Side-chain swaps in a nanobody against Ramlibacter holo-[acyl-carrier-protein] synthase

Target, holo-[acyl-carrier-protein] synthase from Ramlibacter: MWATLPAVVGLGIDLVHIPRIEESLRAFGDAFATRLFTEREQADARAVPGREAEGFALRFAVKEATIKALSLSDDGVNWREMEVVAGTGGACRLVLHGVARDKARELGVARALVCWSHEGAYAMATVAAVSDTVGSGR

Starting nanobody (VHH): EVQLVESGGGLVQAGESLRLSCAASGSETVWAFLGWYRQPPGKQREGVAAIYSDLPVIYAESVKGRFAISKANAKNTVYLQMNSLRPEDTAVYYCKVGEWKGNYWGQGTQVTVSS

Co-folded model of the target and the binder:
């Protein structure tokens, strides 16, 4: 019992004002998008015409929530290493690369659970970092 | 309620430096966004540099390597260090600060770089 129970070892939430993301895209263009998002993320965020800022804001919120869940704010993480991948039915998942992945492994994180939503002018995301108390190799 | 006081603008020669300051008063809010923007003569306002919380700083390509944005949380102040100034950096510079519910703009400070 005790050795097989997963545990939440980190939790993050973030709320993003979509018009701020829209303004950043307008003001900084590719400097903003390329700094924070992978090519796949940019393509996915732009896939719904007229809702690009919402797509970017949702992904921005996931990355912020990830930083909080994994305590990455002090480590200078590359935001493209926290890649948001769109799934079926409006779901998404988080793929960690490079330093972000190494930090998650160091913390014993077996997987990250992601939930996102938007309403009105706001996008929100939560990230739960879940351990495998038995060990990741199994 | 929130008031932004900008300072440090002026007339300088090309190659010189200026440091802009923007002090926020009337609030204890920790800002989620801090940024500098500029409006060159006859052009639309453009982004210069931005900080999102404690995340990587974003710079416009035209100022990367020459300008540095920073903050002093204890003083509720954001700075823009502008080195190696060029005539094309001539603009009214605005600071912007924001929290998740709203944004506040400064009144602007003129920077003029003569050749």
């Amino acid at each position: 019992m005790w050795a097989t129970l997963p545990a939440v070892v980190g939790l993050g939430i973030d709320l993003v004002h979509i018009p701020r993301i829209e303004e950043s895209l307008r003001a900084f263009g590719d400097a903003f998008a390329t700094r924070l998002f992978t090519e796949r993320e940019q393509a996915d965020a732009r896939a719904v015409p007229g809702r690009e800022a919402e797509g970017f804001a949702l992904r921005f919120a996931v990355k912020e929530a990830t930083i909080k869940a994994l305590s990455l704010s002090d480590d200078g993480v590359n935001w493209r290493e926290m890649e948001v991948v769109a799934g079926t039915g409006g779901a998404c998942r988080l793929v960690l690369h490079g330093v972000a992945r190494d930090k998650a492994r160091e913390l014993g994180v077996a997987r990250a659970l992601v939930c996102w939503s938007h309403e009105g002018a706001y996008a929100m995301a939560t990230v739960a970092a879940v351990s495998d108390t038995v060990g990741s190799g199994r | 309620e929130v008031q932004l006081v900008e300072s440090g603008g002026g007339l300088v020669q090309a190659g010189e430096s200026l440091r802009l300051s923007c002090a926020a008063s009337g609030s204890e809010t920790v800002w989620a966004f801090l940024g500098w923007y500029r409006q060159p003569p006859g052009k639309q306002r453009e982004g210069v540099a931005a900080i999102y919380s404690d995340l990587p700083v974003i710079y416009a390509e035209s100022v990367k390597g020459r300008f540095a944005i920073s903050k002093a949380n204890a003083k509720n102040t954001v700075y823009l260090q502008m080195n190696s100034l060029r005539p094309e950096d001539t603009a009214v510079y605005y600071c912007k600060v924001g929290e998740w519910k709203g944004n506040y703009w400064g009144q602007g400070t003129q920077v003029t770089v003569s050749s």

The site was largely helical. From the binder's CDR2, Ala50 and Ile58 lay against target Phe28, with Ile58 also covering Ala31, Phe32, Arg35 and Leu36. Binder Tyr52 hydrogen-bonded to target Ser24, while binder Leu55 and Pro56 reached target Trp79. Target Glu23 was held by the binder's framework Tyr37 and CDR3 Lys96, and binder Trp100 extended to the target's strands.

Residues were numbered sequentially along each chain, not by an antibody scheme. All structures and effects on binding were computed, and none was measured.

1. The swap p.Glu99Lys ranked about level with the starting design, which remained the running best. Neither glutamate nor lysine at this CDR3 position kept a lasting contact with the target, probably explaining why a charge reversal mattered so little.

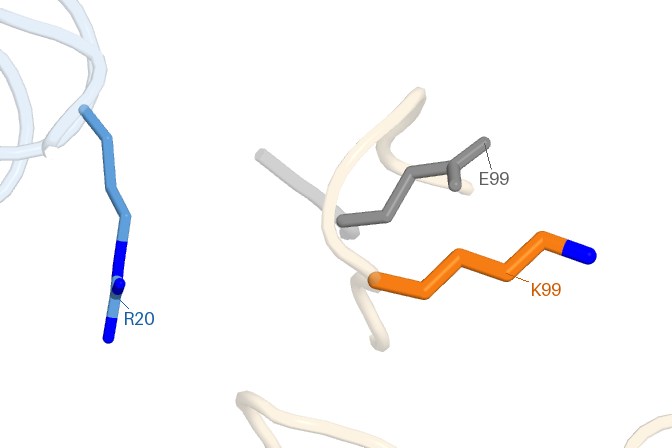
The p.Glu99Lys swap with target Arg20, showing the old side chain in gray, the new one in orange and the target in blue. Each close-up shows one of several predicted models, with close polar atoms joined by dashes; only those that persist from model to model count as bonds in the text.

2. With p.Trp100Gly, predicted binding was stronger, and the variant became the running best. The CDR3 tryptophan had rested on target Leu15 and Tyr122, whereas glycine made backbone hydrogen bonds to target His17 and Arg20. Binder Lys101 also settled against His17, and binder Leu55 reached target Leu36. Glycine's flexibility may have let the loop bring its main chain closer to these polar groups.

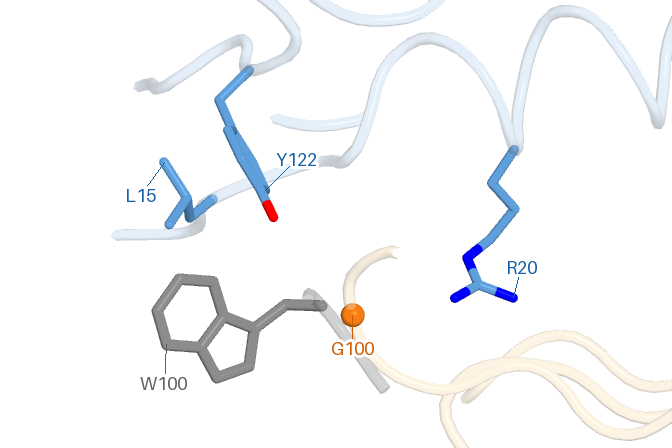
The p.Trp100Gly swap with target Leu15, Arg20 and Tyr122.

3. The p.Asn103Trp variant ranked worse and was dropped. Asn103 in CDR3 had only grazed target Arg20. The variant could not be placed reliably on the target, so no new contacts were available to explain the result.

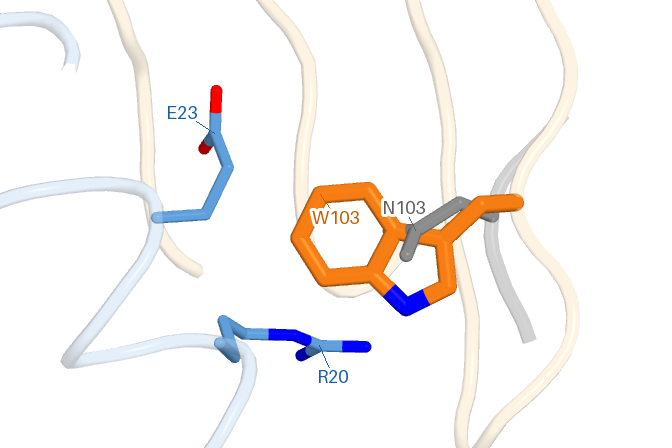
The p.Asn103Trp swap with target Arg20 and Glu23.

4. In CDR1, p.Phe33Leu was expected to reduce affinity, and Phe33 stayed. Its ring had lain against target Arg20, which leucine scarcely reached. Hydrogen bonds from binder Tyr37 to target Glu23 and binder Gly100 to Arg20 disappeared, as did the contact of binder Lys101 with target His17. The flat phenyl ring may have held the arginine where CDR3 could meet it.

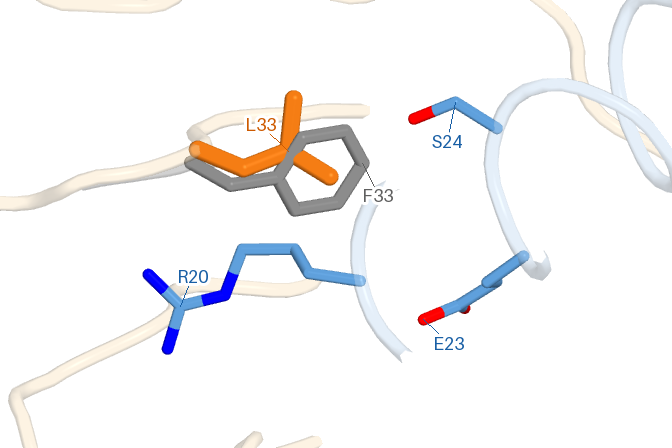
The p.Phe33Leu swap with target Arg20, Glu23 and Ser24.

5. Predicted binding was weaker after p.Ile58Leu, which was not kept. Isoleucine had fitted among target Phe28, Ala31, Phe32 and Arg35, but the leucine variant's binding geometry was uncertain. Because these side chains match in size and differ in branching, shape was a plausible cause.

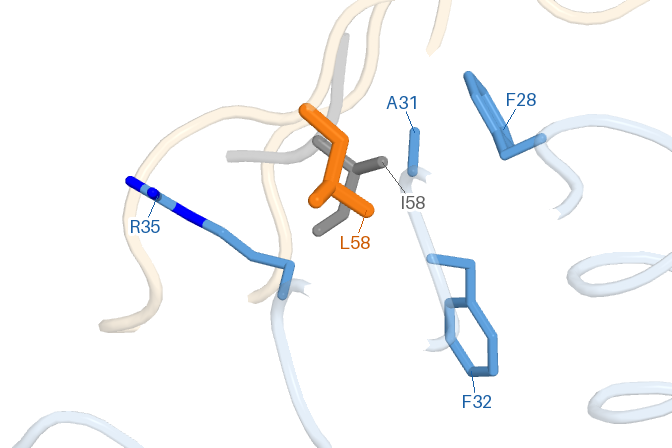
The p.Ile58Leu swap with target Phe28, Ala31, Phe32 and Arg35.

6. The CDR2 swap p.Leu55Gly ranked far better and was carried forward. Leucine had touched target Leu36, Phe60 and Trp79, while glycine made no persistent contact, so the contacts did not explain the gain. Glycine allows backbone angles that other residues disfavor, and it may have relaxed the loop just before binder Pro56.

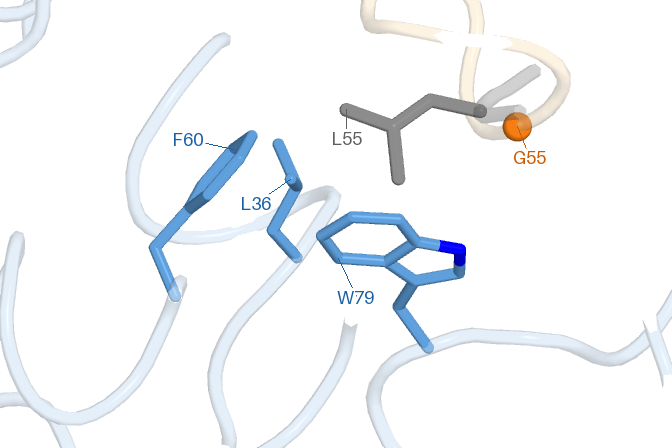
The p.Leu55Gly swap with target Leu36, Phe60 and Trp79.

7. At this step, p.Phe33His ranked worse and was set aside. Histidine preserved the contact with target Arg20 and added target Phe60, while binder Tyr37 and Asp54 gained target Phe28 and Ser73, respectively. The added contacts did not account for the decline. Taken with the leucine result, it suggested that position 33 suited a side chain both aromatic and nonpolar.

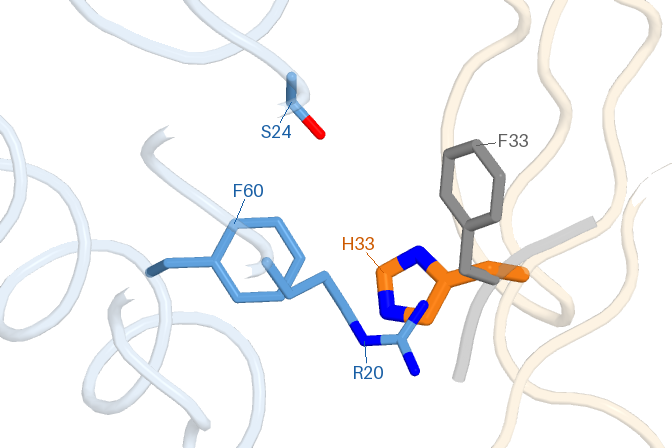
The p.Phe33His swap with target Arg20, Ser24 and Phe60.

8. Introducing p.Gly98Tyr weakened predicted binding, leaving the running best unchanged. Tyrosine leaned on target Arg20, which the CDR3 glycine had only brushed. However, binder Phe33 and the Gly100 backbone both lost Arg20, and binder Lys101 lost target His17. The large ring appeared to win its contact by displacing more useful ones.

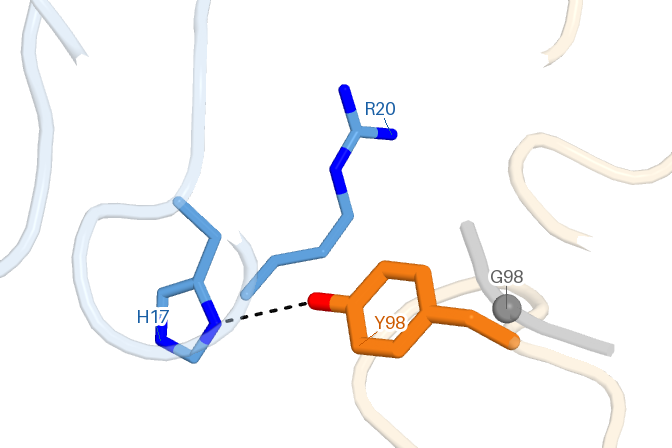
The p.Gly98Tyr swap with target His17 and Arg20.

9. The swap p.Asn103Tyr was expected to reduce affinity and was discarded. In the running best, binder Asn103 by now hydrogen-bonded to target Arg20. Tyrosine replaced that bond with simple packing, and binder Phe33 lost its contact with the arginine. Both aromatic swaps here had fared worse, consistent with a preference for a small polar residue.

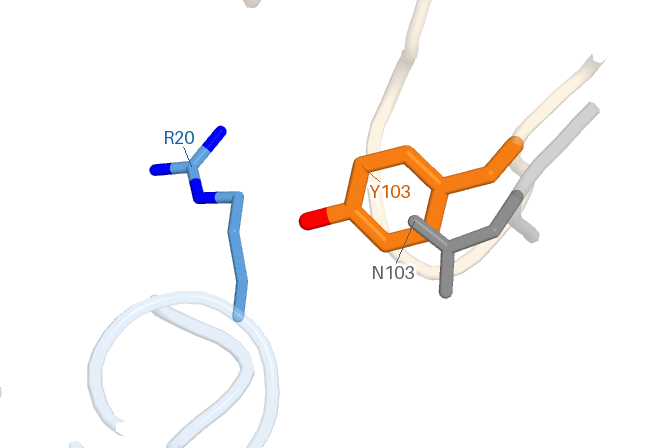
The p.Asn103Tyr swap with target Arg20.

10. With p.Pro56Trp, the design ranked far worse, so proline was retained. Its compact ring had nestled against target Leu36 and Trp79. No dependable placement emerged for the tryptophan variant, which left excess bulk and the loss of proline's backbone restraint as conjectures.

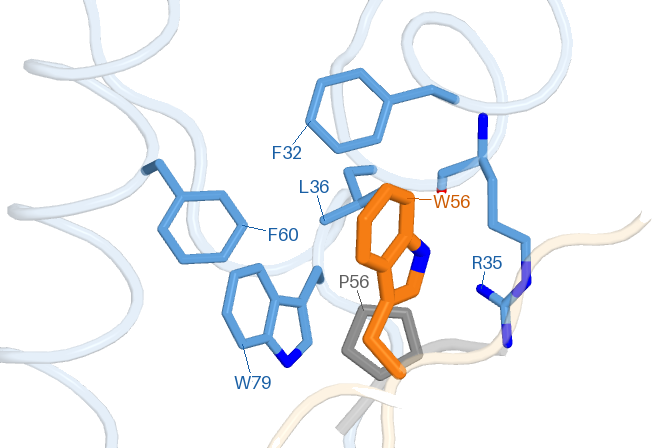
The p.Pro56Trp variant laid onto the earlier design's pose, with target Phe32, Arg35, Leu36, Phe60 and Trp79.

11. The swap p.Ile58Val was expected to enhance affinity and entered the running best. Valine maintained isoleucine's contacts with target Phe28, Ala31, Phe32 and Arg35, giving up only Leu36. Valine and isoleucine both branch at the beta carbon, unlike leucine, so this helical patch seemed to prefer that shape, especially in its smaller form.

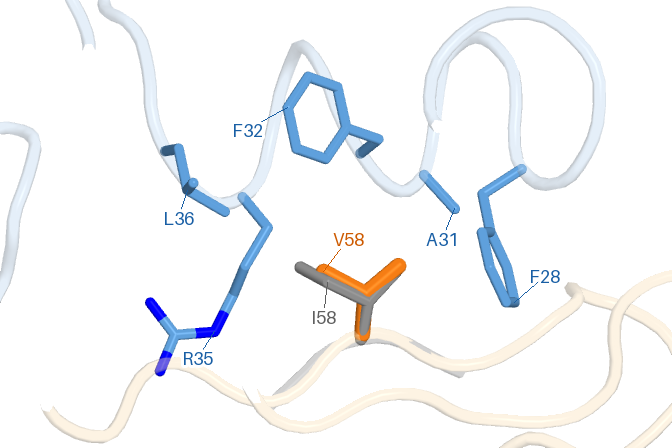
The p.Ile58Val swap with target Phe28, Ala31, Phe32, Arg35 and Leu36.

12. Predicted binding was far weaker with p.Pro56Tyr, and the swap was rejected. Tyrosine lay against target Arg35 instead of Leu36 and Trp79, and the binder shifted. CDR1 picked up contacts with target Leu36, Phe60 and Ile67, but hydrogen bonds from binder Tyr52 to target Ser24 and binder Ser53 to target Glu64 broke. As with tryptophan, a large aromatic residue apparently could not occupy proline's place.

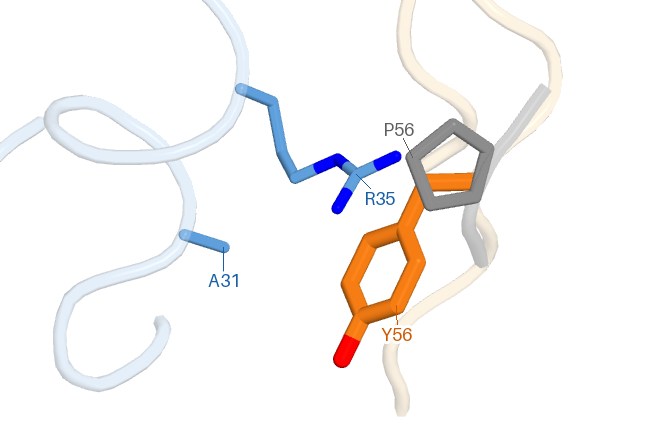
The p.Pro56Tyr swap with target Ala31 and Arg35, the old binder laid onto the new pose.

13. The p.Lys96His variant ranked far worse and went no further. Lysine had formed a salt bridge with target Glu23, whereas histidine, shorter and mostly uncharged at neutral pH, found no stable partner. Binder Gly100 also lost its bond to target Arg20, and binder Lys101 left target His17. The charge pair may therefore have helped anchor CDR3.

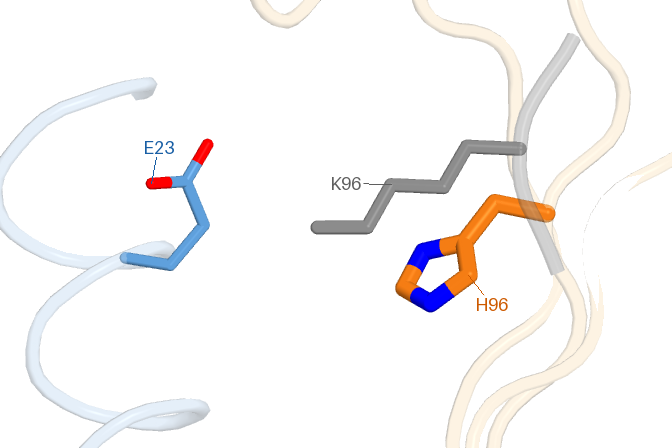
The p.Lys96His swap with target Glu23.

14. Together, p.Ala32Phe + p.Ser53Arg + p.Val57Leu + p.Gly98Ala ranked better and became the running best. Binder Ala32 had lacked a consistent contact, but phenylalanine there reached target Arg20, Ile21 and Phe60. Binder Arg53 replaced serine's hydrogen bond to target Glu64 with a salt bridge and lay along target Phe60 and Trp79, while binder Tyr52 lost Phe60. Binder Leu57 preserved a backbone hydrogen bond to target Arg35, and Ala98, like glycine, only skimmed target Arg20. The clearest new contacts were at positions 32 and 53, but no swap was tested alone, so the credit belonged to the set.

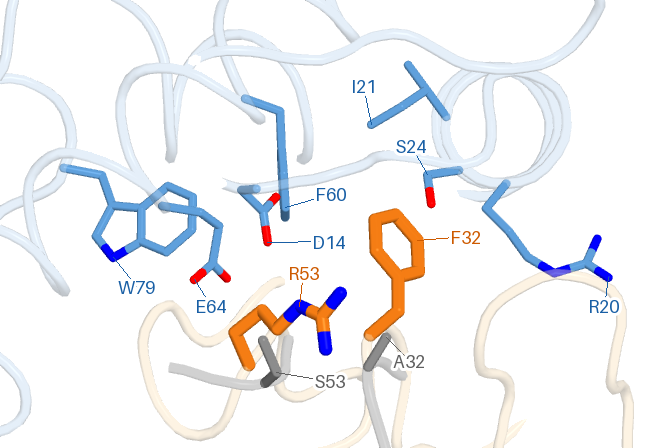
The p.Ser53Arg and p.Ala32Phe swaps with target Asp14, Arg20, Ile21, Ser24, Phe60, Glu64 and Trp79.

15. After p.Gly100Glu, predicted binding was weaker, and glycine was kept. Despite its complementary charge, glutamate hardly met target Arg20, and glycine's backbone hydrogen bond was lost, although binder Glu99 formed one instead. Binder Phe32 lost target Ile21, binder Arg53 lost packing against target Phe60 and Glu64, and binder Asp54 came near the like-charged Glu64. A side chain here may have disturbed the fit well beyond CDR3.

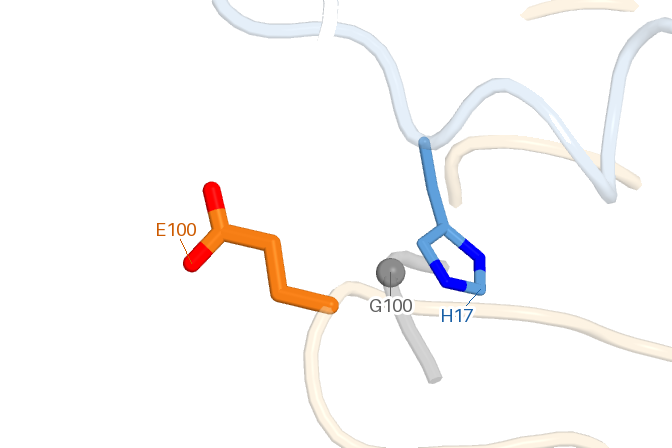
The p.Gly100Glu swap with target His17.

The overall best was the design from step 14, which ranked far better than the start and had a confidently predicted interface. It carried p.Ala32Phe + p.Ser53Arg + p.Leu55Gly + p.Val57Leu + p.Ile58Val + p.Gly98Ala + p.Trp100Gly.

Final nanobody: EVQLVESGGGLVQAGESLRLSCAASGSETVWFFLGWYRQPPGKQREGVAAIYRDGPLVYAESVKGRFAISKANAKNTVYLQMNSLRPEDTAVYYCKVAEGKGNYWGQGTQVTVSS

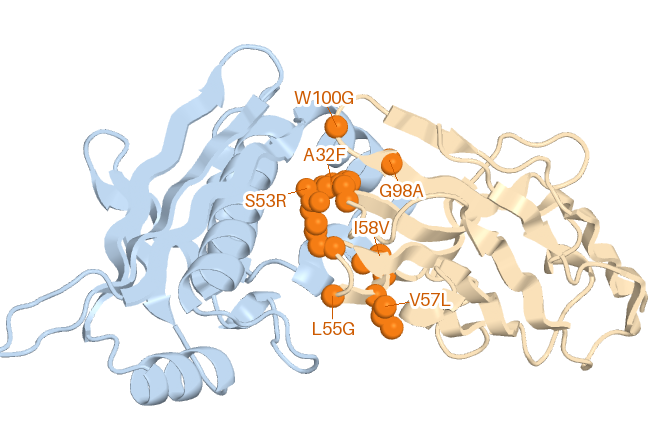
The whole final complex, with the target in pale blue, the binder in pale orange and the side chains that differ from the start as orange spheres.

The predictions favored compact nonpolar CDR2 residues against the target's helices: binder Val58 on the patch around target Phe28 and Phe32, and binder Pro56 against target Leu36 and Trp79. Polar links surrounded this core, from binder Lys96 to target Glu23, binder Tyr52 to target Ser24, and the binder's Leu57 backbone to target Arg35. Phenylalanine was preferred at binder position 33. Binder Phe32 near target Phe60 and binder Arg53 opposite target Glu64 were supported only as part of a group.

Glycine was favored at binder positions 55 and 100, even though the larger starting residues had touched the target. The modelled results argued against large aromatics at binder positions 56, 98 and 103, leucine at 58, leucine or histidine at 33, and giving up the positive charge at 96. Near target Arg20, they favored preserving the existing hydrogen bonds over trading them for bulk.